# Side-chain swaps in a minibinder against a TfoX/Sxy family protein

The target is a TfoX/Sxy family protein from Actinomycetes.

Target sequence: MVYSEDLADRVRATLGPRTPFDERKMFGGLAFLVGMRMAVAVAGNDLMVRVGTDGLAAALDRGAGPMAMGGRTMSGWVLVDGAQVADPDDLDAWLTTGVEVARAEPPRSPR

Starting binder: QDSEAYREAKRRFRRAAKQFPDPDDVLIALIRGPVSPPIREAAFRLWDRVMSDPEFRREIFGQ

Predicted complex (target, then binder):
Amino acid sequence: MVYSEDLADRVRATLGPRTPFDERKMFGGLAFLVGMRMAVAVAGNDLMVRVGTDGLAAALDRGAGPMAMGGRTMSGWVLVDGAQVADPDDLDAWLTTGVEVARAEPPRSPR
Amino acid sequence: QDSEAYREAKRRFRRAAKQFPDPDDVLIALIRGPVSPPIREAAFRLWDRVMSDPEFRREIFGQ
């Protein structure tokens, strides 16, 4: 098993009523896309959440972990332990963060 | 660079590009999986080039 189906079912149940989304399998888990961008993903028993570079510090203060890979930190992403989202309200809050960031325009027109 | 790790990373990158329109998401999808350190490093180099070279990006994401 590459990712928790129970957590994935909870993500579907939370996102479905509020926004259209797509699912894409990846080698490390199940990605959930909003507006053709990955908002969150379920990897193992963890939730990956797009927080954007501006959102990283606040997310870490909320108890999320940094996402470091191969000597690089993916500063727009955090990892949230499945235990941290056992409460539905906590899961909802993290999913809201990821969805809102995924909908935002990339900082390519800083005007 | 045509190392074995680079060639494998390129194949995986092209596969992920069919599923994820955003190149940043392609990178995440690739490096999050069970990849060896050489393949992960090659994936970062591929992504850097995709982001900086429009002609290479077209080659990877199709014509």
């Amino acid at each position: 098993m590459v990712y928790s189906e129970d957590l994935a079912d909870r993500v579907r149940a939370t996102l479905g009523p509020r926004t259209p989304f797509d699912e894409r399998k990846m080698f490390g888990g199940l990605a959930f896309l909003v507006g053709m961008r990955m908002a969150v993903a379920v990897a193992g028993n963890d939730l990956m959440v797009r927080v954007g570079t501006d959102g990283l510090a606040a997310a870490l203060d909320r108890g999320a972990g940094p996402m470091a890979m191969g000597g690089r930190t993916m500063s727009g992403w955090v990892l949230v332990d499945g235990a941290q989202v056992a409460d539905p309200d906590d899961l909802d809050a993290w999913l809201t963060t990821g969805v809102e960031v995924a909908r935002a325009e990339p900082p390519r027109s800083p005007r | 660079q045509d190392s074995e790790a680079y060639r494998e990373a390129k194949r995986r990158f092209r596969r992920a590009a069919k599923q994820f329109p955003d190149p940043d998401d392609v990178l995440i999808a690739l490096i999050r999986g069970p990849v060896s350190p050489p393949i992960r490093e090659a994936a970062f180099r591929l992504w850097d080039r995709v982001m900086s070279d429009p002609e290479f990006r077209r080659e990877i994401f199709g014509q």

All structures and binding effects described here come from computation, not from experiment.

## 1. Position 44

Swapping binder Phe44 to Tyr leaves predicted affinity about the same. Phe44, in helix 3, rests against target Met69, Arg72 and Met74. Tyr keeps the Arg72 contact but trades the methionine packing for a hydrogen bond to the Met69 backbone, perhaps an even exchange. The starting design remains the parent, the best design so far.

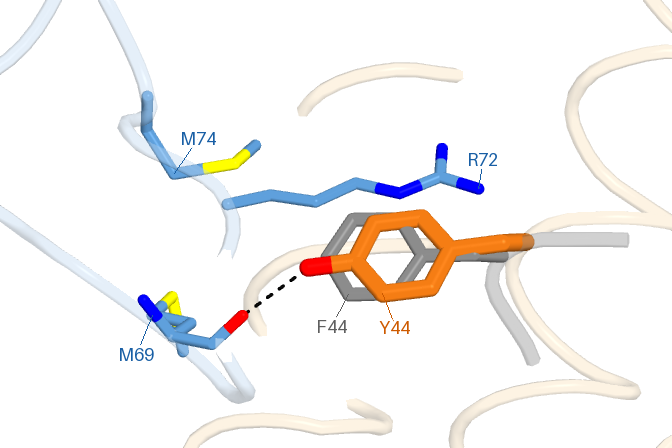
Phe44 to Tyr beside target Met69, Arg72 and Met74, with the old side chain gray, the new one orange and the target blue. Each close-up shows one of several predicted models, with close polar atoms joined by dashes; the text goes by what most predictions agree on, which may be fewer bonds.

## 2. Position 40

Binder Arg40 to Lys is expected to enhance affinity. Arg40, in helix 3, lies against target Gly70, whereas Lys only grazes Met69 and Gly70. Binder Asp24 gains a salt bridge to target Arg108 while binder Asp48 loses one to target Arg72. Variant 1 makes that same trade without benefit, so the cause is unclear. Lys40 is carried forward.

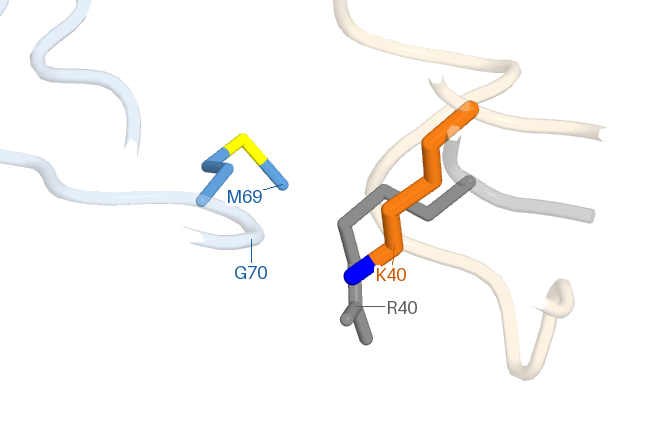
Arg40 to Lys near target Met69 and Gly70.

## 3. Position 33

Binder Gly33 to Gln gives a predicted gain. Both residues merely brush target Phe27 from the loop after helix 2, but neighboring binder Arg32 now hydrogen-bonds to the Phe27 backbone. Replacing a flexible glycine may help by steadying this loop. Gln33 joins the parent.

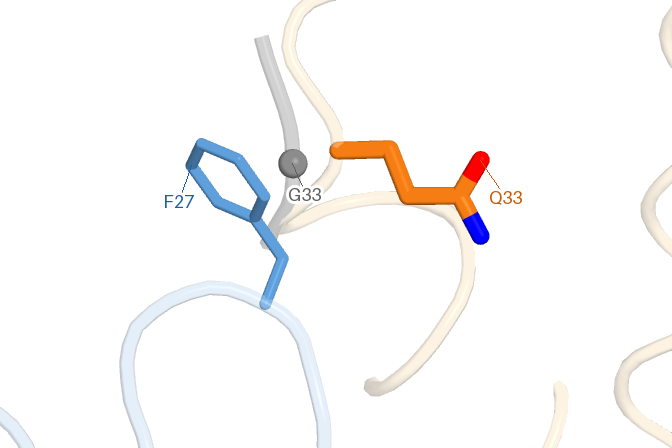
Gly33 to Gln next to target Phe27.

## 4. Positions 22, 28, 33 and 61

Combining binder Asp22 to Ser, Ile28 to Val, Gln33 to Gly and Phe61 to Arg brings a large predicted loss. Ser22 gives up the salt bridges to target Arg37 and Arg50. Val28 keeps target Trp77 but exchanges Met67 for Met38, and binder Arg32 loses its bonds to the backbone of target Phe27 and Gly28. Position 61 has no stable contact either way. This variant alone cannot assign the blame.

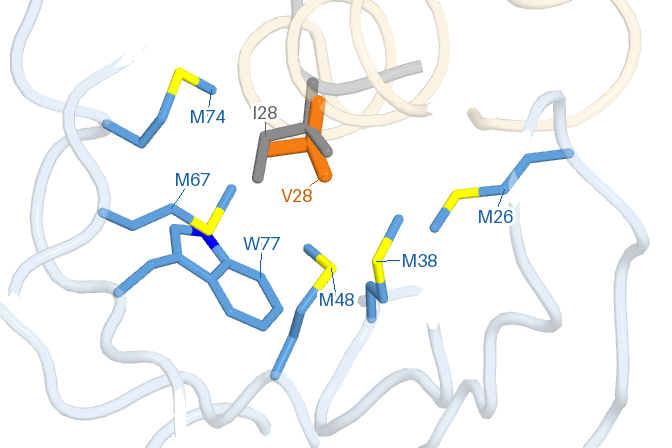
Ile28 to Val among target Met26, Met38, Met48, Met67, Met74 and Trp77.

## 5. Position 22

On its own, binder Asp22 to Ser is expected to reduce affinity sharply. From the loop before helix 2, Asp22 pairs with target Arg37 and Arg50, while neutral Ser only skims Met36 and Arg37. These arginines appear to need a negative partner, and this swap could be enough to account for variant 4.

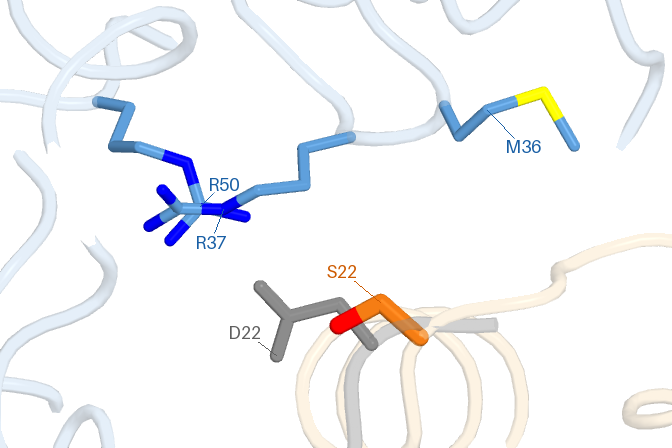
Asp22 to Ser facing target Met36, Arg37 and Arg50.

## 6. Positions 22, 23, 32 and 44

A large predicted loss follows from binder Asp22 to Ser, Pro23 to Arg, Arg32 to Val and Phe44 to Leu. No reliable bound structure emerges, so the new contacts are unknown. Besides removing Asp22's charge, the swaps take away Arg32, which bonds to the backbone of target Phe27 and Gly28, and the ring covering target Met69 and Met74.

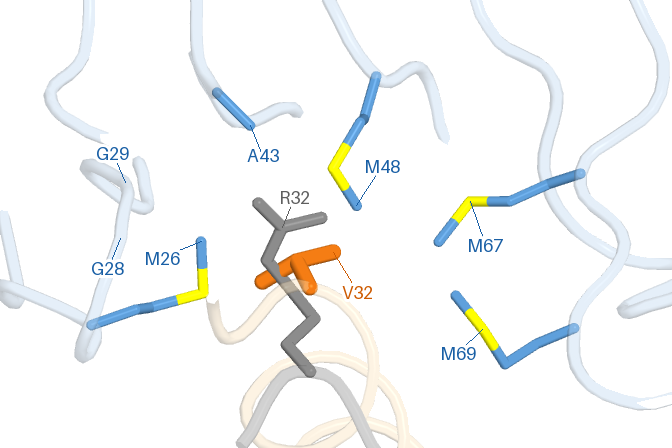
Arg32 to Val, with target residues including Met26, Gly28 and Met69.

## 7. Position 21

Binder Pro21 to Ile is expected to reduce affinity. Both residues touch target Met36, so the contacts offer little explanation. Proline's rigidity may help shape the loop that presents binder Phe20 and Asp22.

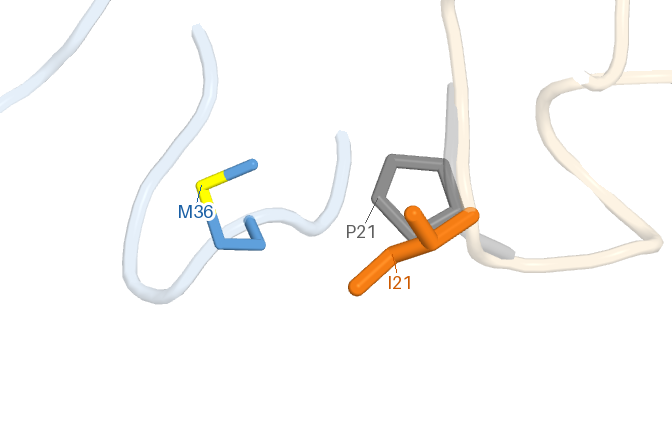
Pro21 to Ile against target Met36.

## 8. Position 20

For binder Phe20 to Leu, the predicted loss is large. The loop's phenyl ring nestles among target Arg24, Ala31, Leu33 and Met38. Leu keeps only Leu33 from that set and picks up Met26. It is still hydrophobic, but probably too small and the wrong shape to fill this patch on the target's strands.

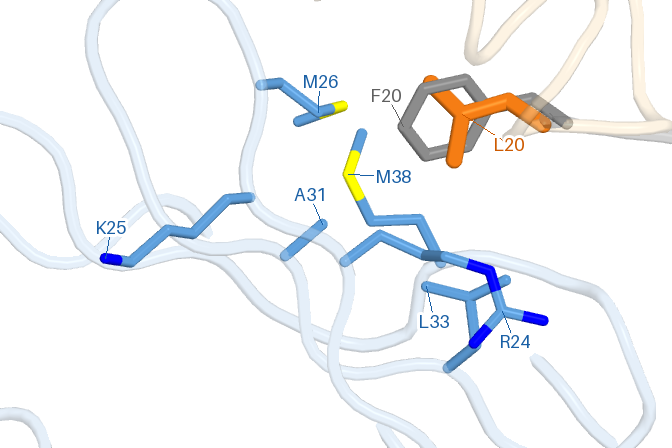
Phe20 to Leu amid target Arg24, Met26, Ala31, Leu33 and Met38.

## 9. Position 28

Binder Ile28 to Val, now alone, yields a predicted gain. In the parent, this helix 2 residue contacts target Met67 and Trp77. Val keeps both and adds Met38, Met48 and Met74, suggesting that a smaller side chain seats better in the methionine-rich pocket. Val28 is kept, and its presence in variant 4 shows how a combination can hide a useful swap.

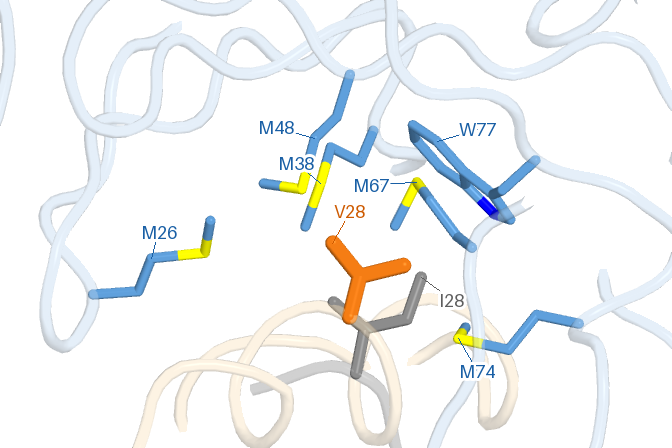
Ile28 to Val within target Met38, Met48, Met67, Met74 and Trp77.

## 10. Positions 25, 30, 31 and 41

Together, binder Asp25 to Asn, Leu30 to Pro, Ile31 to Met and Glu41 to Leu are expected to reduce affinity greatly. The complex cannot be modelled with confidence. In the parent, these residues meet target Arg50, Met69, Met67 and Gly70, respectively. Asn cannot keep the Arg50 salt bridge and proline may distort helix 2, but neither effect is isolated.

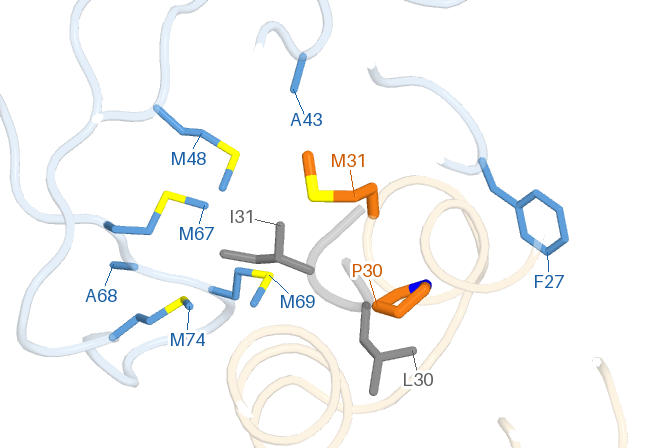
Ile31 to Met and Leu30 to Pro near target Met67, Ala68, Met69 and Met74.

## 11. Position 19

Binder Gln19 to Arg produces a large predicted loss. At the end of helix 1, both residues make the same backbone-mediated hydrogen bonds with target Arg24 and Lys25. Elsewhere, binder Phe20, Val28 and Leu30 lose contact with target Met26, Met67 and Met69, respectively. That looser packing may matter, though its link to the swap is unclear.

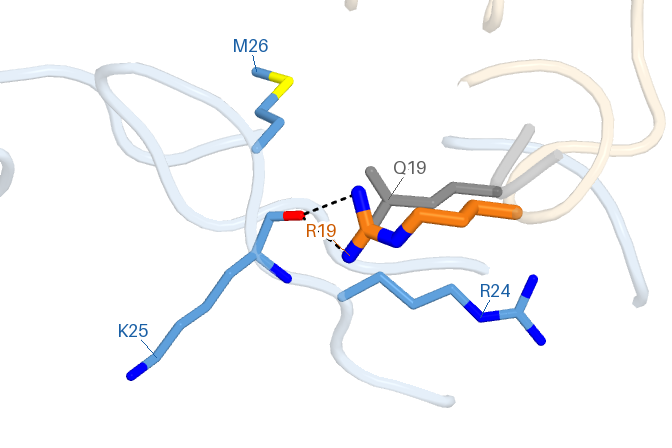
Gln19 to Arg alongside target Arg24, Lys25 and Met26.

## 12. Positions 27, 40, 44 and 57

With binder Leu27 to Glu, Lys40 to Gln, Phe44 to Tyr and Arg57 to Ala, the predicted loss is large. The binder's placement becomes uncertain. Leu27, in helix 2, normally covers target Met69 and Met74, where a charged Glu would plausibly fit poorly. The swaps also remove Lys40's contact with target Met69 and Arg57's bond to the target Arg108 backbone, so the cause remains open.

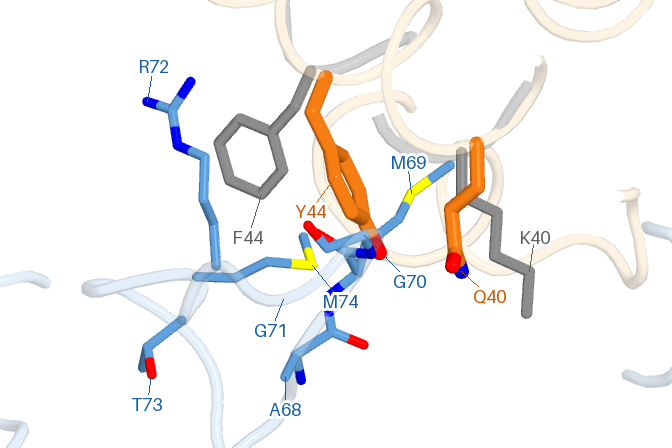
Phe44 to Tyr and Lys40 to Gln, overlaid on the parent's pose, near target Met69, Gly70, Arg72 and Met74.

## 13. Position 20

Binder Phe20 to Met is expected to reduce affinity severely. No dependable pose is found without the ring, which in the parent touches target Arg24, Met26, Ala31, Leu33 and Met38. Taken with the Leu result, this suggests that the site favors a broad aromatic face over an aliphatic or flexible chain.

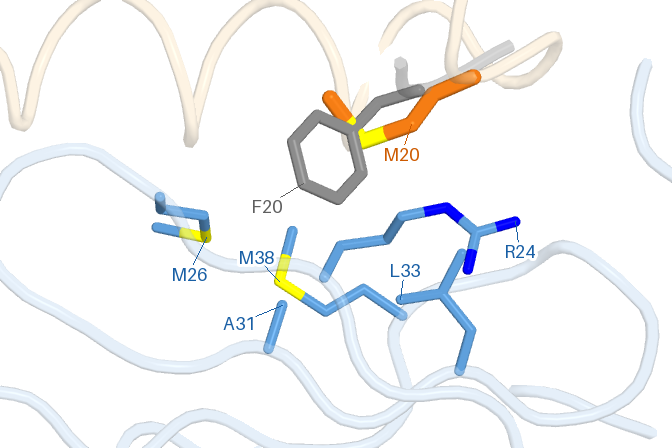
Phe20 to Met, with target Arg24, Met26, Ala31, Leu33 and Met38.

## 14. Positions 18, 19, 31 and 32

Binder Lys18 to Arg, Gln19 to Arg, Ile31 to Lys and Arg32 to Met together give a predicted gain. In helix 2, Lys31 keeps Ile's contact with target Met67, adds Met69 and Met74, and hydrogen-bonds to the Ala68 backbone. Lysine's long carbon chain can lie along methionines while its tip reaches a carbonyl. Met32 gives up Arg's bond to target Gly28 but fits against Gly28, Ala43 and Met48.

Arg18 has no lasting contact, while Arg19 now leans on target Arg24. Since Arg19 alone brings a predicted loss, either its effect depends on context or the other swaps outweigh it. None can be credited individually, and all four are carried forward.

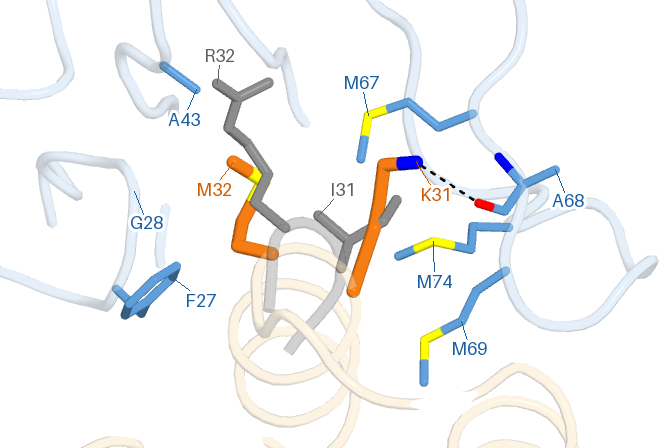
Ile31 to Lys and Arg32 to Met near target Gly28, Ala43, Met67, Ala68, Met69 and Met74.

## 15. Position 25

Changing binder Asp25 to Phe causes a large predicted loss. Asp25, in helix 2, forms a salt bridge with target Arg50 and a hydrogen bond to the Met38 backbone. A bulky nonpolar ring can make neither, which probably explains why no credible complex is obtained.

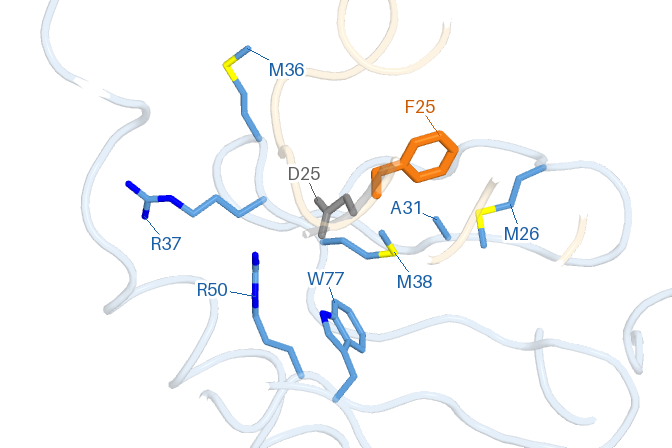
Asp25 to Phe by target Arg37, Met38, Arg50 and Trp77.

## 16. Positions 22, 44, 58 and 61

The set of binder Asp22 to Val, Phe44 to Ser, Arg58 to Lys and Phe61 to Ile is expected to reduce affinity heavily. Val22 still touches target Arg37 but forms no salt bridges. Ser44 bonds to the target Met69 backbone and meets Gly70, yet abandons the ring's packing against Met69, Arg72, Thr73 and Met74. Positions 58 and 61 in helix 4 hardly engage the target, making the first two swaps the likelier causes.

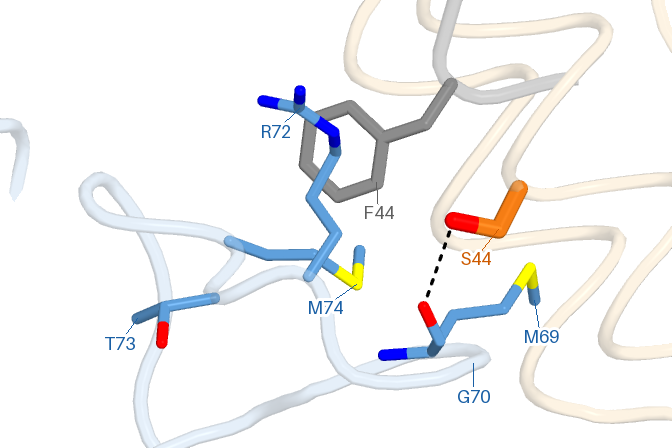
Phe44 to Ser beside target Met69, Gly70, Arg72, Thr73 and Met74.

## 17. Position 59

Binder Glu59 to Leu results in a large predicted loss. The variant has no trustworthy bound model, although Glu59, in helix 4, makes no persistent target contact. The interface does not explain this, and an effect on the binder's own fold is only a guess.

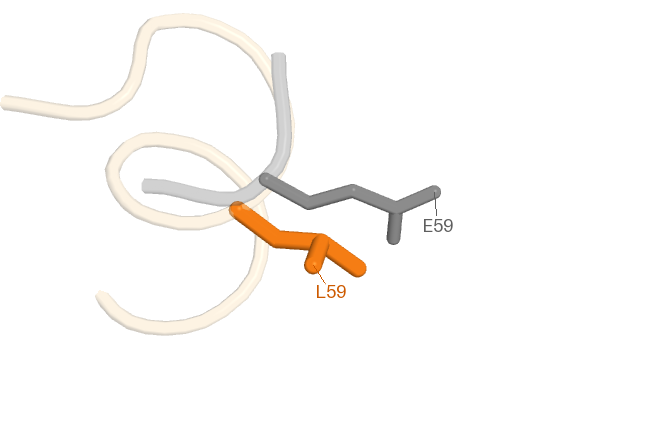
Glu59 to Leu, overlaid on the parent's pose, with no target residue close enough to be drawn.

## 18. Position 23

Binder Pro23 to Ile is expected to reduce affinity substantially. At the start of helix 2, Pro only grazes target Arg108, whereas Ile contacts Arg108 and Pro110 and makes a backbone hydrogen bond with Arg108. Meanwhile, binder Phe44 loses target Thr73 and Met74, and binder Arg19 loses its packing against target Arg24. New contacts with the target's tail may not make up for a disturbed main interface.

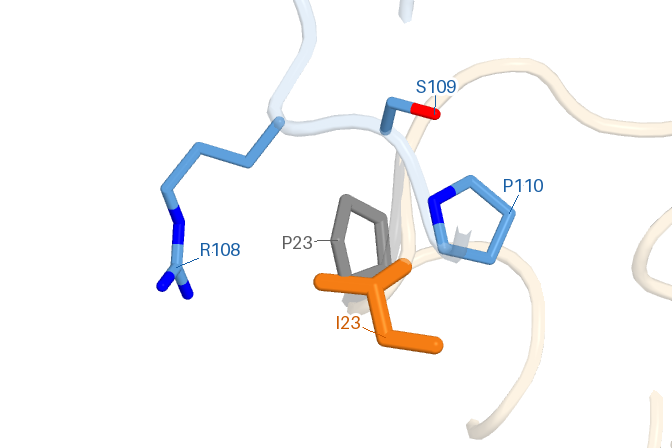
Pro23 to Ile next to target Arg108, Ser109 and Pro110.

## The resulting design and the target's preferences

Variant 14 is the best overall, with a confidently modelled interface and a large predicted gain over the start. It carries Arg18, Arg19, Val28, Lys31, Met32, Gln33 and Lys40.

Final binder: QDSEAYREAKRRFRRAARRFPDPDDVLVALKMQPVSPPIKEAAFRLWDRVMSDPEFRREIFGQ

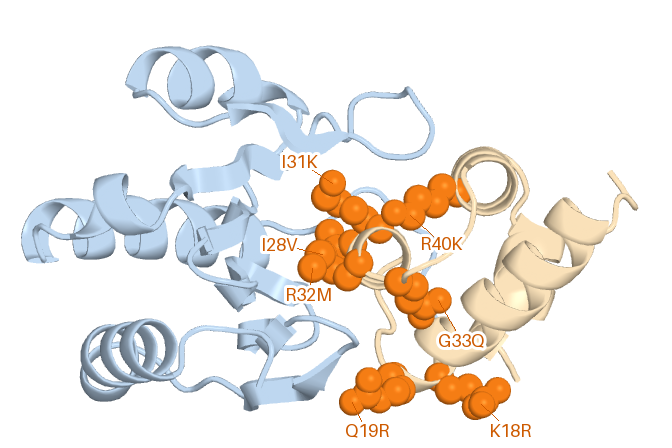
The final complex, with the target pale blue, the binder pale orange and side chains that differ from the start as orange spheres.

The predictions favor an aromatic Phe20 over the target's Ala31, Leu33 and Met38 patch, followed by a rigid Pro21. They favor acidic side chains at binder positions 22 and 25, facing target Arg37 and Arg50, and a compact Val28 in the methionine-rich pocket by target Trp77.

Around target Met69 and Met74, the favored design uses hydrophobic Leu27 and an aromatic residue at 44, where Phe and Tyr perform similarly. Lys31 and Met32 add long side chains to this interface, though they are supported only as part of a combination. Gln33 and Lys40 each give a predicted gain despite little direct contact.

The predictions argue against neutralizing binder Asp22 or Asp25, replacing the Phe20 ring with Leu or Met, and putting Ile in place of Pro21 or Pro23. They also disfavor introducing Arg19 alone or changing Glu59 to Leu, even though position 59 lies away from the target.